Client: The site I am looking at features a histidine in a short helix, just after an asparagine, a proline and a leucine. It belongs to a MaoC-like domain-containing protein from Hyphomicrobiales, possibly one domain of a longer chain.

Target: MSGARLPAIGERTPDWRIGPFDAAALQAYAAASGDANPLHLDDDLAHAIGFPAPPVHGMKLLAAFEPLLCAWRRDLFLARLSAKFVQPVLRGEEVTLSGRVLRSSPEEGVFLRLLAYGATRAPALVGEALMTAPRKFRP

Starting minibinder: MFTPYVFLMFLGIARQVNKEIFEKLKKFKEKEGYSDFSEEEKEEFKKLLRKVAEKAKKKQGPEIYYMLEEFLEDLESQ

Predicted starting complex, target first:
């Protein structure tokens, strides 16, 4: 048996703080991802809909969980990463990323709930990750 | 305010494709939540969002339609 233990149900990842993101960061993400929706780039549009700044791309926030999870458990492979985007995080807001183990077994892997917070108490992103042991040994 | 991320994405798309639809959709932001929509407002909201998806499908691809229907399903389940 490997000496490494799977994370326990209820175990939390370290919290990471990322951002705040400036306009150049959102422009760079738009270029890299191909998501040029003016929602994220156009200050006049943000003001027209009542926000002081454009919201950050939801997928940019979700993608930030990959380095968090890989640093948390370098012995596990990130097999799946998905989210629902509940409310916006605005350009200029600091973002807090957190994760919690919901299920953990050798057969199914480690399943986590992910939360991202901007300036509000309610999460902006509610996501999920599946991490599995890399296939290193064959019978 | 009613500001789910997918709704805001559709506002951005609407601004690009049809100003009248954008202005009509923007008013729903002032609601507290989907449960505060009347049945007439829910029908109008869905109709406007589907029009945005149709006008944008060539540029955005069919994924915009699936994203919209998942979003609407999630709203109804709340």
């Amino acid at each position: 048996m490997s000496g490494a233990r799977l994370p326990a149900i209820g175990e939390r990842t370290p919290d990471w703080r990322i951002g705040p993101f400036d306009a150049a960061a959102l422009q760079a993400y738009a270029a890299a991802s191909g998501d040029a929706n003016p929602l994220h780039l156009d200050d006049d549009l943000a003001h027209a809909i009542g926000f002081p700044a454009p919201p950050v791309h939801g997928m940019k926030l979700l993608a930030a969980f990959e380095p968090l999870l890989c640093a948390w458990r370098r012995d596990l492979f990130l097999a799946r990463l998905s989210a629902k985007f509940v409310q916006p995080v605005l350009r200029g807001e600091e973002v807090t990323l957190s994760g919690r183990v919901l299920r953990s077994s050798p057969e199914e892997g480690v399943f986590l709930r992910l939360l991202a917070y901007g300036a509000t108490r309610a999460p902006a992103l509610v996501g999920e990750a599946l991490m599995t042991a890399p296939r290193k040994f064959r019978p | 305010m009613f500001t789910p991320y997918v709704f805001l994405m559709f506002l951005g798309i609407a601004r690009q494709v049809n100003k009248e639809i954008f202005e009509k959709l923007k008013k729903f932001k002032e609601k507290e939540g989907y449960s505060d929509f009347s049945e007439e407002e829910k029908e109008e909201f869905k109709k406007l969002l589907r029009k945005v998806a149709e006008k944008a499908k060539k540029k955005q691809g069919p994924e915009i339609y699936y994203m919209l229907e998942e979003f609407l399903e999630d709203l109804e389940s709340q």

Consultant: Every structure and change in binding here is computed, with nothing measured. Substitutions are always in the binder. Each variant is compared with the parent, the best design so far, and only improvements carry forward.

Client: What does I13F do in helix 1?

Consultant: Predicted binding is improved, making this the parent. Isoleucine only grazes target N37, whereas phenylalanine rests against it, probably because the ring reaches farther and offers a broader face.

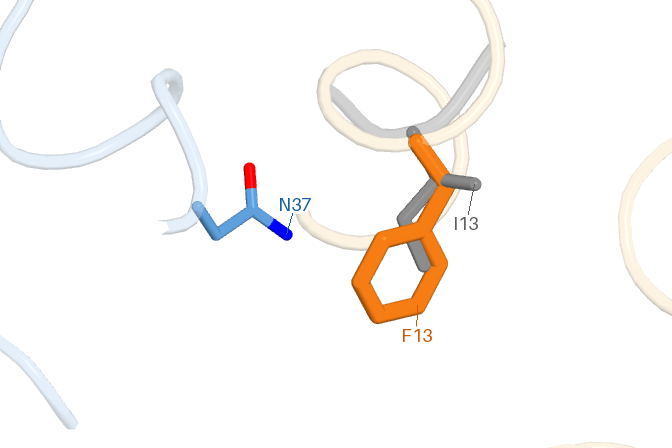
I13F beside target N37, with the old side chain gray, the new one orange and target residues blue. Each close-up shows one of several predicted models, with close polar atoms joined by dashes; the text counts only contacts that most of the models share.

Client: And E41D, in helix 3?

Consultant: Predicted binding is essentially unchanged. Neither acid makes lasting contact with the target.

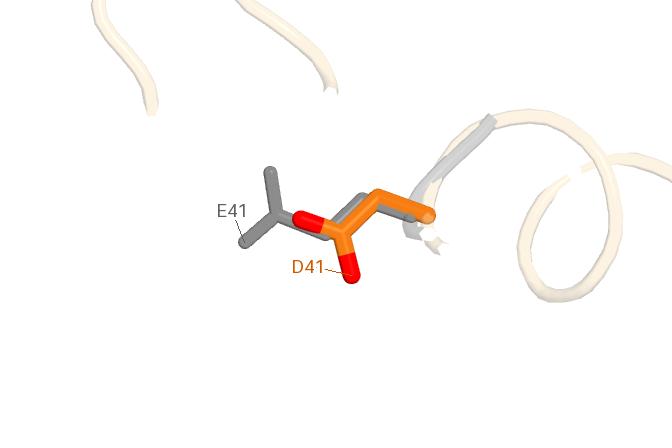
E41D, with no target residue close enough to draw.

Client: How about L11P+D74E?

Consultant: Predicted affinity falls sharply, and no reliable binding arrangement emerges. In the parent, L11 lies against target I49, and D74 forms a salt bridge with target K84. Proline may disrupt helix 1, but its effect cannot be separated from lengthening the acid.

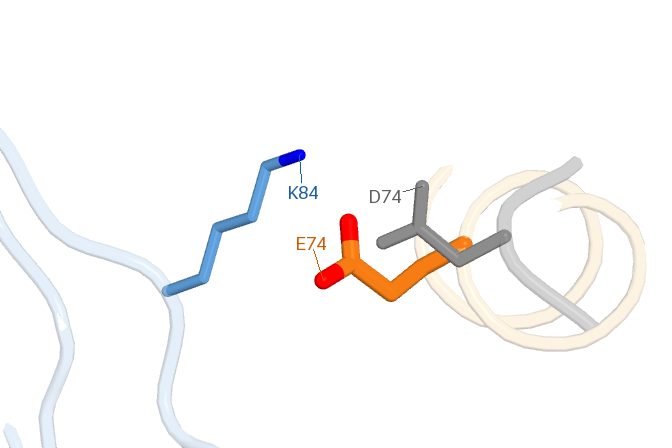
D74E beside target K84.

Client: What happens with L11K+F13R?

Consultant: This is expected to be a much weaker binder, and its placement is uncertain. Positive charges replace the hydrophobic side chains touching target I49 and N37. Burying charge could be costly, though either substitution might be responsible.

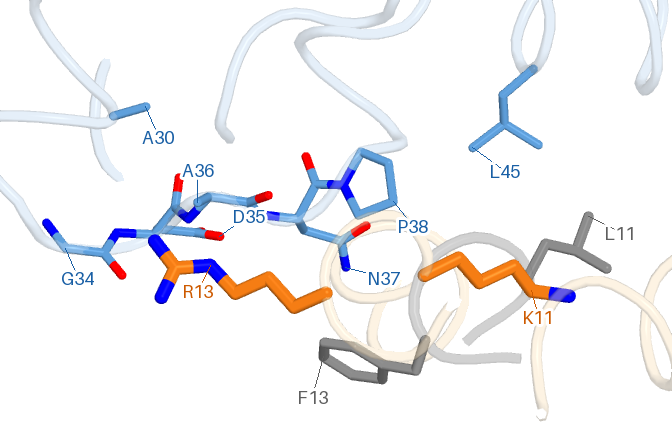
L11K+F13R laid onto the parent's pose, near target N37, P38 and L45.

Client: And Y5L+E70L?

Consultant: The predicted effect is strongly negative, with no dependable pose. The parent's Y5 nestles against target H40, G58 and F85, hydrogen bonding to H40 and the G58 backbone, while E70 only brushes target K84. Losing the tyrosine is the likelier cause, though it is not isolated.

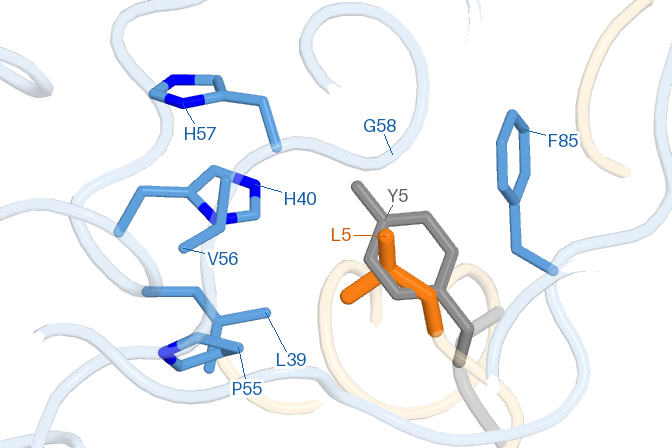
Y5L among target H40, G58 and F85.

Client: What about Y5F+F22W?

Consultant: It is far inferior by the score. The binder shifts, and F5, lacking the hydroxyl, lies on target Q87 and P88 instead. Binder L8 loses target L39 and P88, and M9 loses its backbone hydrogen bond to target N37. W22 keeps phenylalanine's contacts with target L45 and I49, but its bulk could still contribute to the shift.

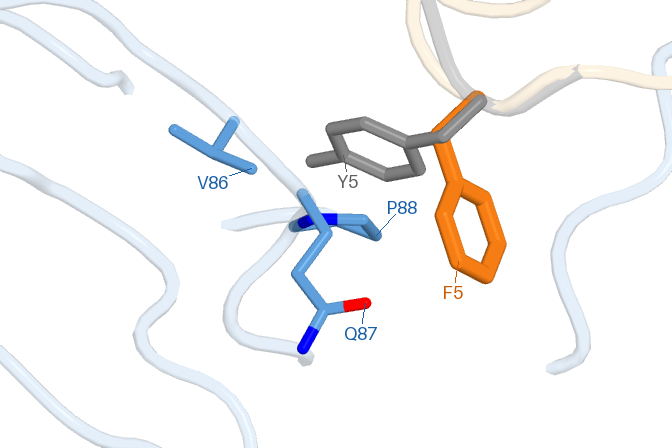
Y5F near target V86, Q87 and P88, with the parent laid onto the new pose.

Client: And Y5A+F13L?

Consultant: Predicted binding is greatly reduced. Alanine retains only target F85, leucine scarcely reaches target N37, and binder M9 loses target L39. Both smaller side chains cover less surface, so both may contribute.

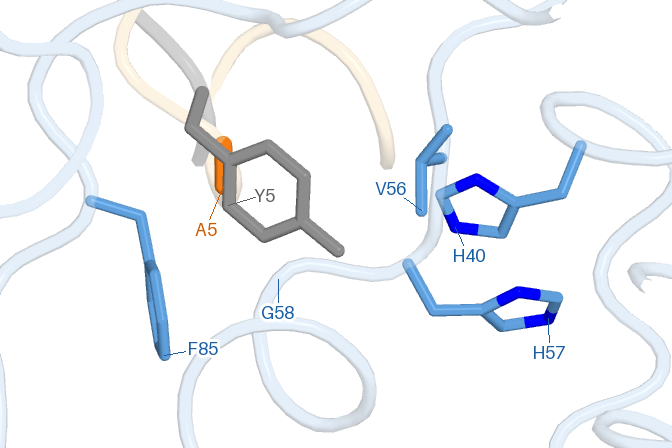
Y5A near target H40, G58 and F85.

Client: What does E70D do in helix 4?

Consultant: The predicted effect is neutral. The shorter acid gives up a marginal touch on target K84, which apparently matters little.

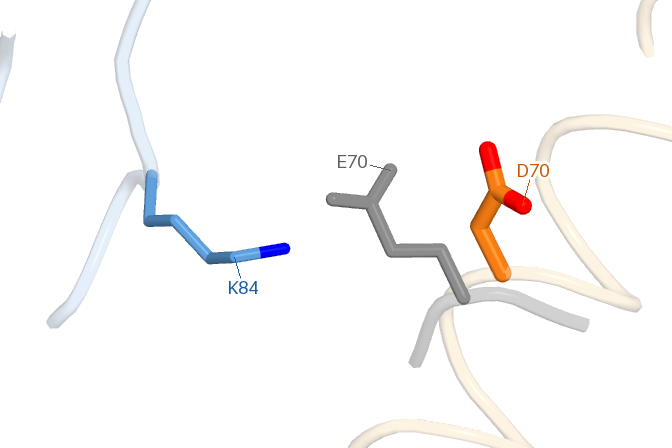
E70D near target K84.

Client: And G12L, in helix 1?

Consultant: Predicted affinity drops steeply, and the binder cannot be placed with confidence. Glycine lightly touches target N37, P38, L39 and L45. Having no side chain probably lets the helix approach closely, where leucine would crowd it.

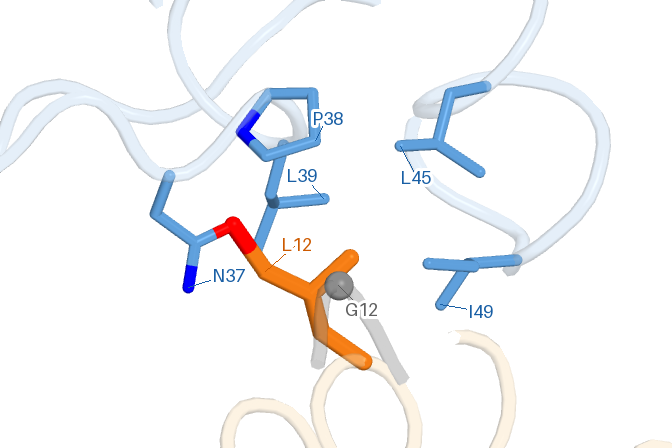
G12L facing target N37, P38, L39 and L45.

Client: How does R15Y fare?

Consultant: Predicted affinity rises, so Y15 joins F13 in the parent. Both arginine and tyrosine lie against target L45, and an uncharged side chain may suit that hydrophobic neighbor better. Binder T3 loses target F51 and L8 loses target P88, however, so the contacts do not readily explain the gain.

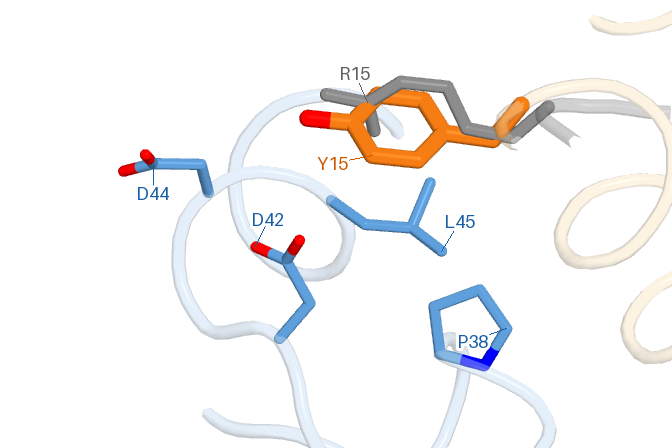
R15Y near target P38, D42, D44 and L45.

Client: What about L8S?

Consultant: A much weaker binder is expected. Leucine covers target L39 and F51, while serine keeps only F51. Binder Y5 also loses H40 and its bond to the G58 backbone, picking up Q87 and P88 on the target. Serine seems too small to fill this hydrophobic patch and steady the helix.

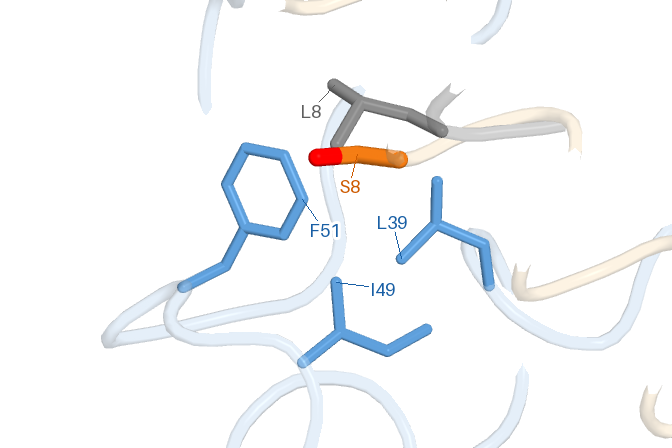
L8S near target L39, I49 and F51.

Client: And M9E+Q60F?

Consultant: The pair is superior by the score and enters the parent. E9 keeps methionine's backbone hydrogen bond to target N37, adds hydrogen bonds to N37 and H40, and leans on L39, despite the like charge of target D35 nearby. In helix 3, F60 settles on target N37 and P38, where glutamine had no lasting contact. Binder L8 also regains target P88. Either the polar bonds or the aromatic packing could supply the gain.

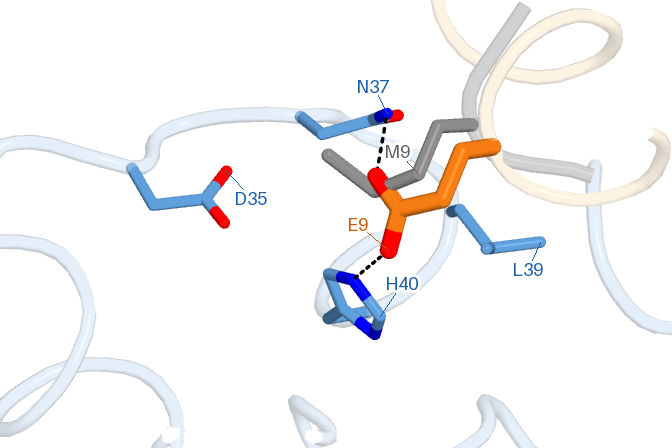
M9E among target D35, N37, L39 and H40.

Client: What does L8E do?

Consultant: Predicted binding is heavily reduced. Glutamate keeps target F51 and picks up I49, but gives up L39 and P88, while binder F60 loses target P38. A carboxylate is probably poorly accommodated among these nonpolar side chains.

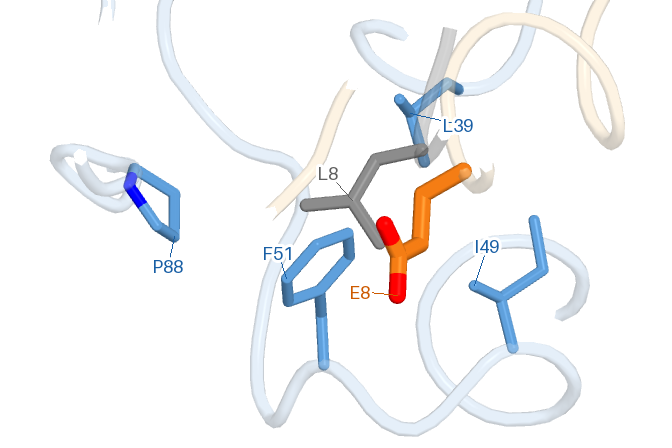
L8E among target L39, I49, F51 and P88.

Client: And S38T, in a binder loop?

Consultant: Predicted affinity holds steady. Neither serine nor threonine engages the target consistently.

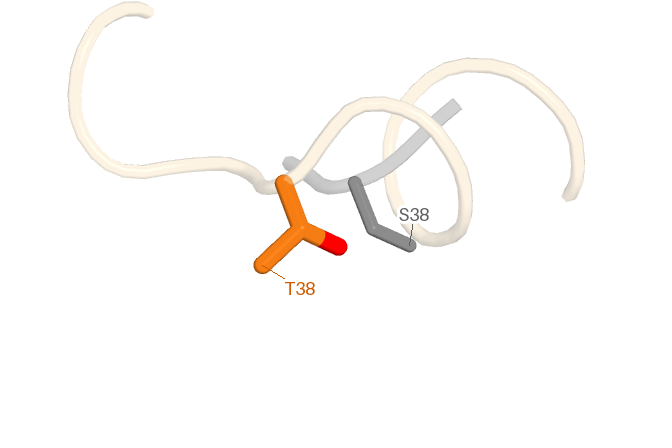
S38T, with no target residue within drawing range.

Client: What about M1G?

Consultant: It is about level by the score. The binder's first residue has no stable target contact in either form.

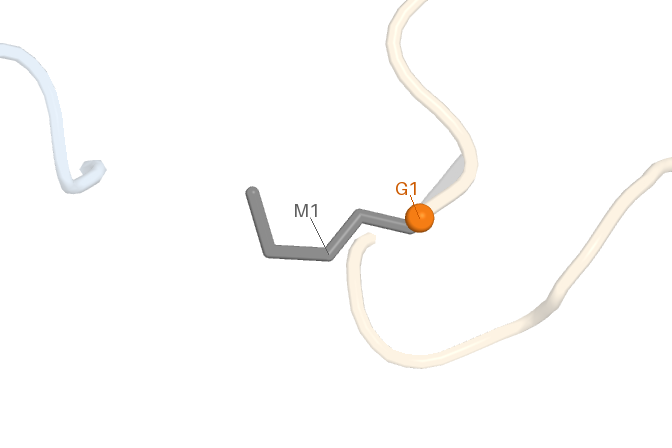
M1G, with no target residue near enough to show.

Client: How does Y15Q fare?

Consultant: Predicted binding is about the same, so tyrosine stays. In this parent it touches target P38 and L45, and glutamine keeps only L45. Binder K29 loses its hydrogen bond to target I49, while T3 regains target F51 and Y5 bonds backbone to backbone with target V86. These may offset one another, and a ring does not seem essential here.

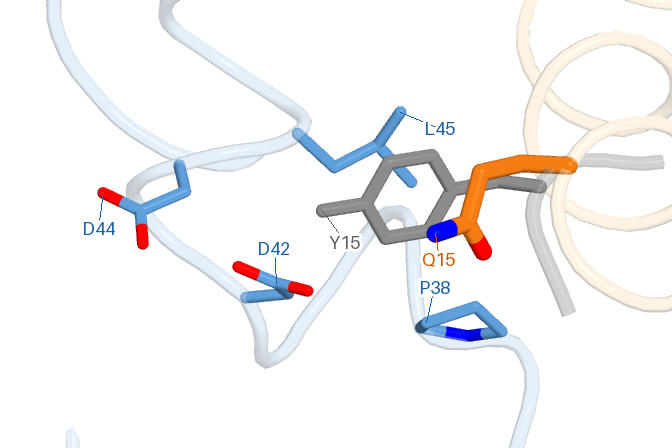
Y15Q near target P38, D42, D44 and L45.

Client: And L8R+D74L?

Consultant: The predicted effect is negligible, and the parent stands. Arginine loses target L39 but keeps F51 and P88, and hydrogen bonds to the V86 backbone. Its long stem may stand in for leucine while its charged tip finds a partner. L74 forfeits the salt bridge to target K84, and binder Y5 and K29 lose their bonds to the target backbone. Opposing effects could be cancelling.

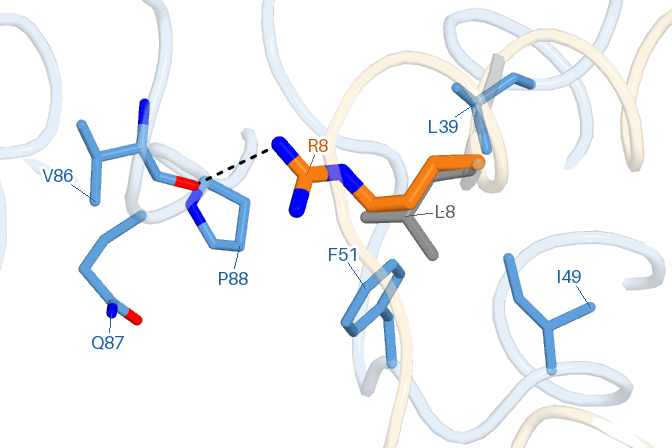
L8R near target L39, F51, V86 and P88.

Client: What happens with G12H?

Consultant: Predicted affinity falls a long way. Unlike glycine, histidine presses on target P38 and L45 and hydrogen bonds to N37. Yet binder E9 loses its backbone bond to N37, and Y5 trades its bond to target G58 for others to the V56 and F85 backbones. As with leucine, the bulk probably displaces the helix, outweighing the new contacts.

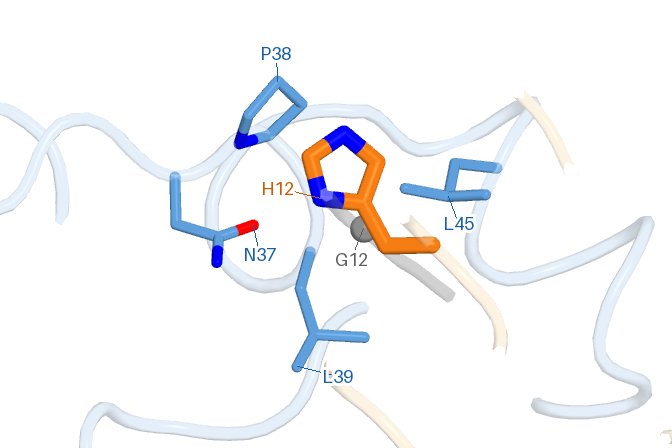
G12H facing target N37, P38, L39 and L45.

Client: And Y5H?

Consultant: Predicted binding is roughly unchanged, so Y5 is kept. Histidine retains target F85 but loses H40 and G58. Binder L8 loses target P88, while F22 gains target A48. The contacts do not explain this tolerance well, but it suggests that tyrosine's bond to G58 is dispensable in this parent.

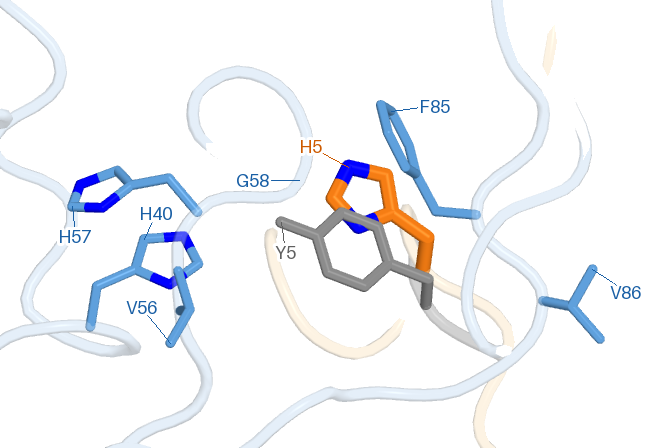
Y5H near target H40, G58 and F85.

Client: Which design comes out best overall?

Consultant: The one carrying M9E+I13F+R15Y+Q60F. It is expected to be a much stronger binder than the start, and its interface is modelled with confidence.

Final design: MFTPYVFLEFLGFAYQVNKEIFEKLKKFKEKEGYSDFSEEEKEEFKKLLRKVAEKAKKKFGPEIYYMLEEFLEDLESQ

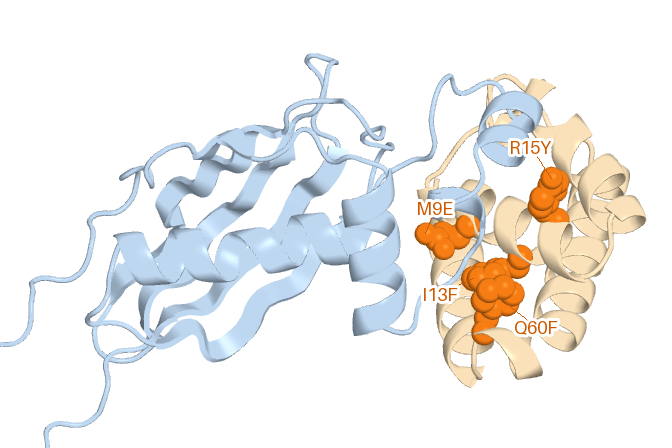
The final complex, with the target pale blue, the binder pale orange and side chains differing from the start as orange spheres.

Client: So what does this target want from a binder?

Consultant: The predictions favor helix 1 lying close against target N37 to H40, with glycine at binder position 12. They favor a polar aromatic at 5, tyrosine or histidine, beside target F85, and leucine at 8 over target L39, F51 and P88. Arginine at 8 is tolerated, at least alongside D74L.

Around target N37 and P38, they favor phenylalanine at 13 and the pairing of a hydrogen-bonding E9 with an aromatic F60. Position 15 suits an uncharged tyrosine or glutamine against target L45. Binder L11, F22, K26 and K29 cover target I49, and D74 pairs with target K84, although their individual worth is unresolved.

They disfavor bulk at 12 and serine or glutamate at 8. Leucine, phenylalanine or alanine at 5 and proline or lysine at 11 also look risky, though each appears only with a second substitution. The modest changes at 1, 38, 41 and 70 make little predicted difference.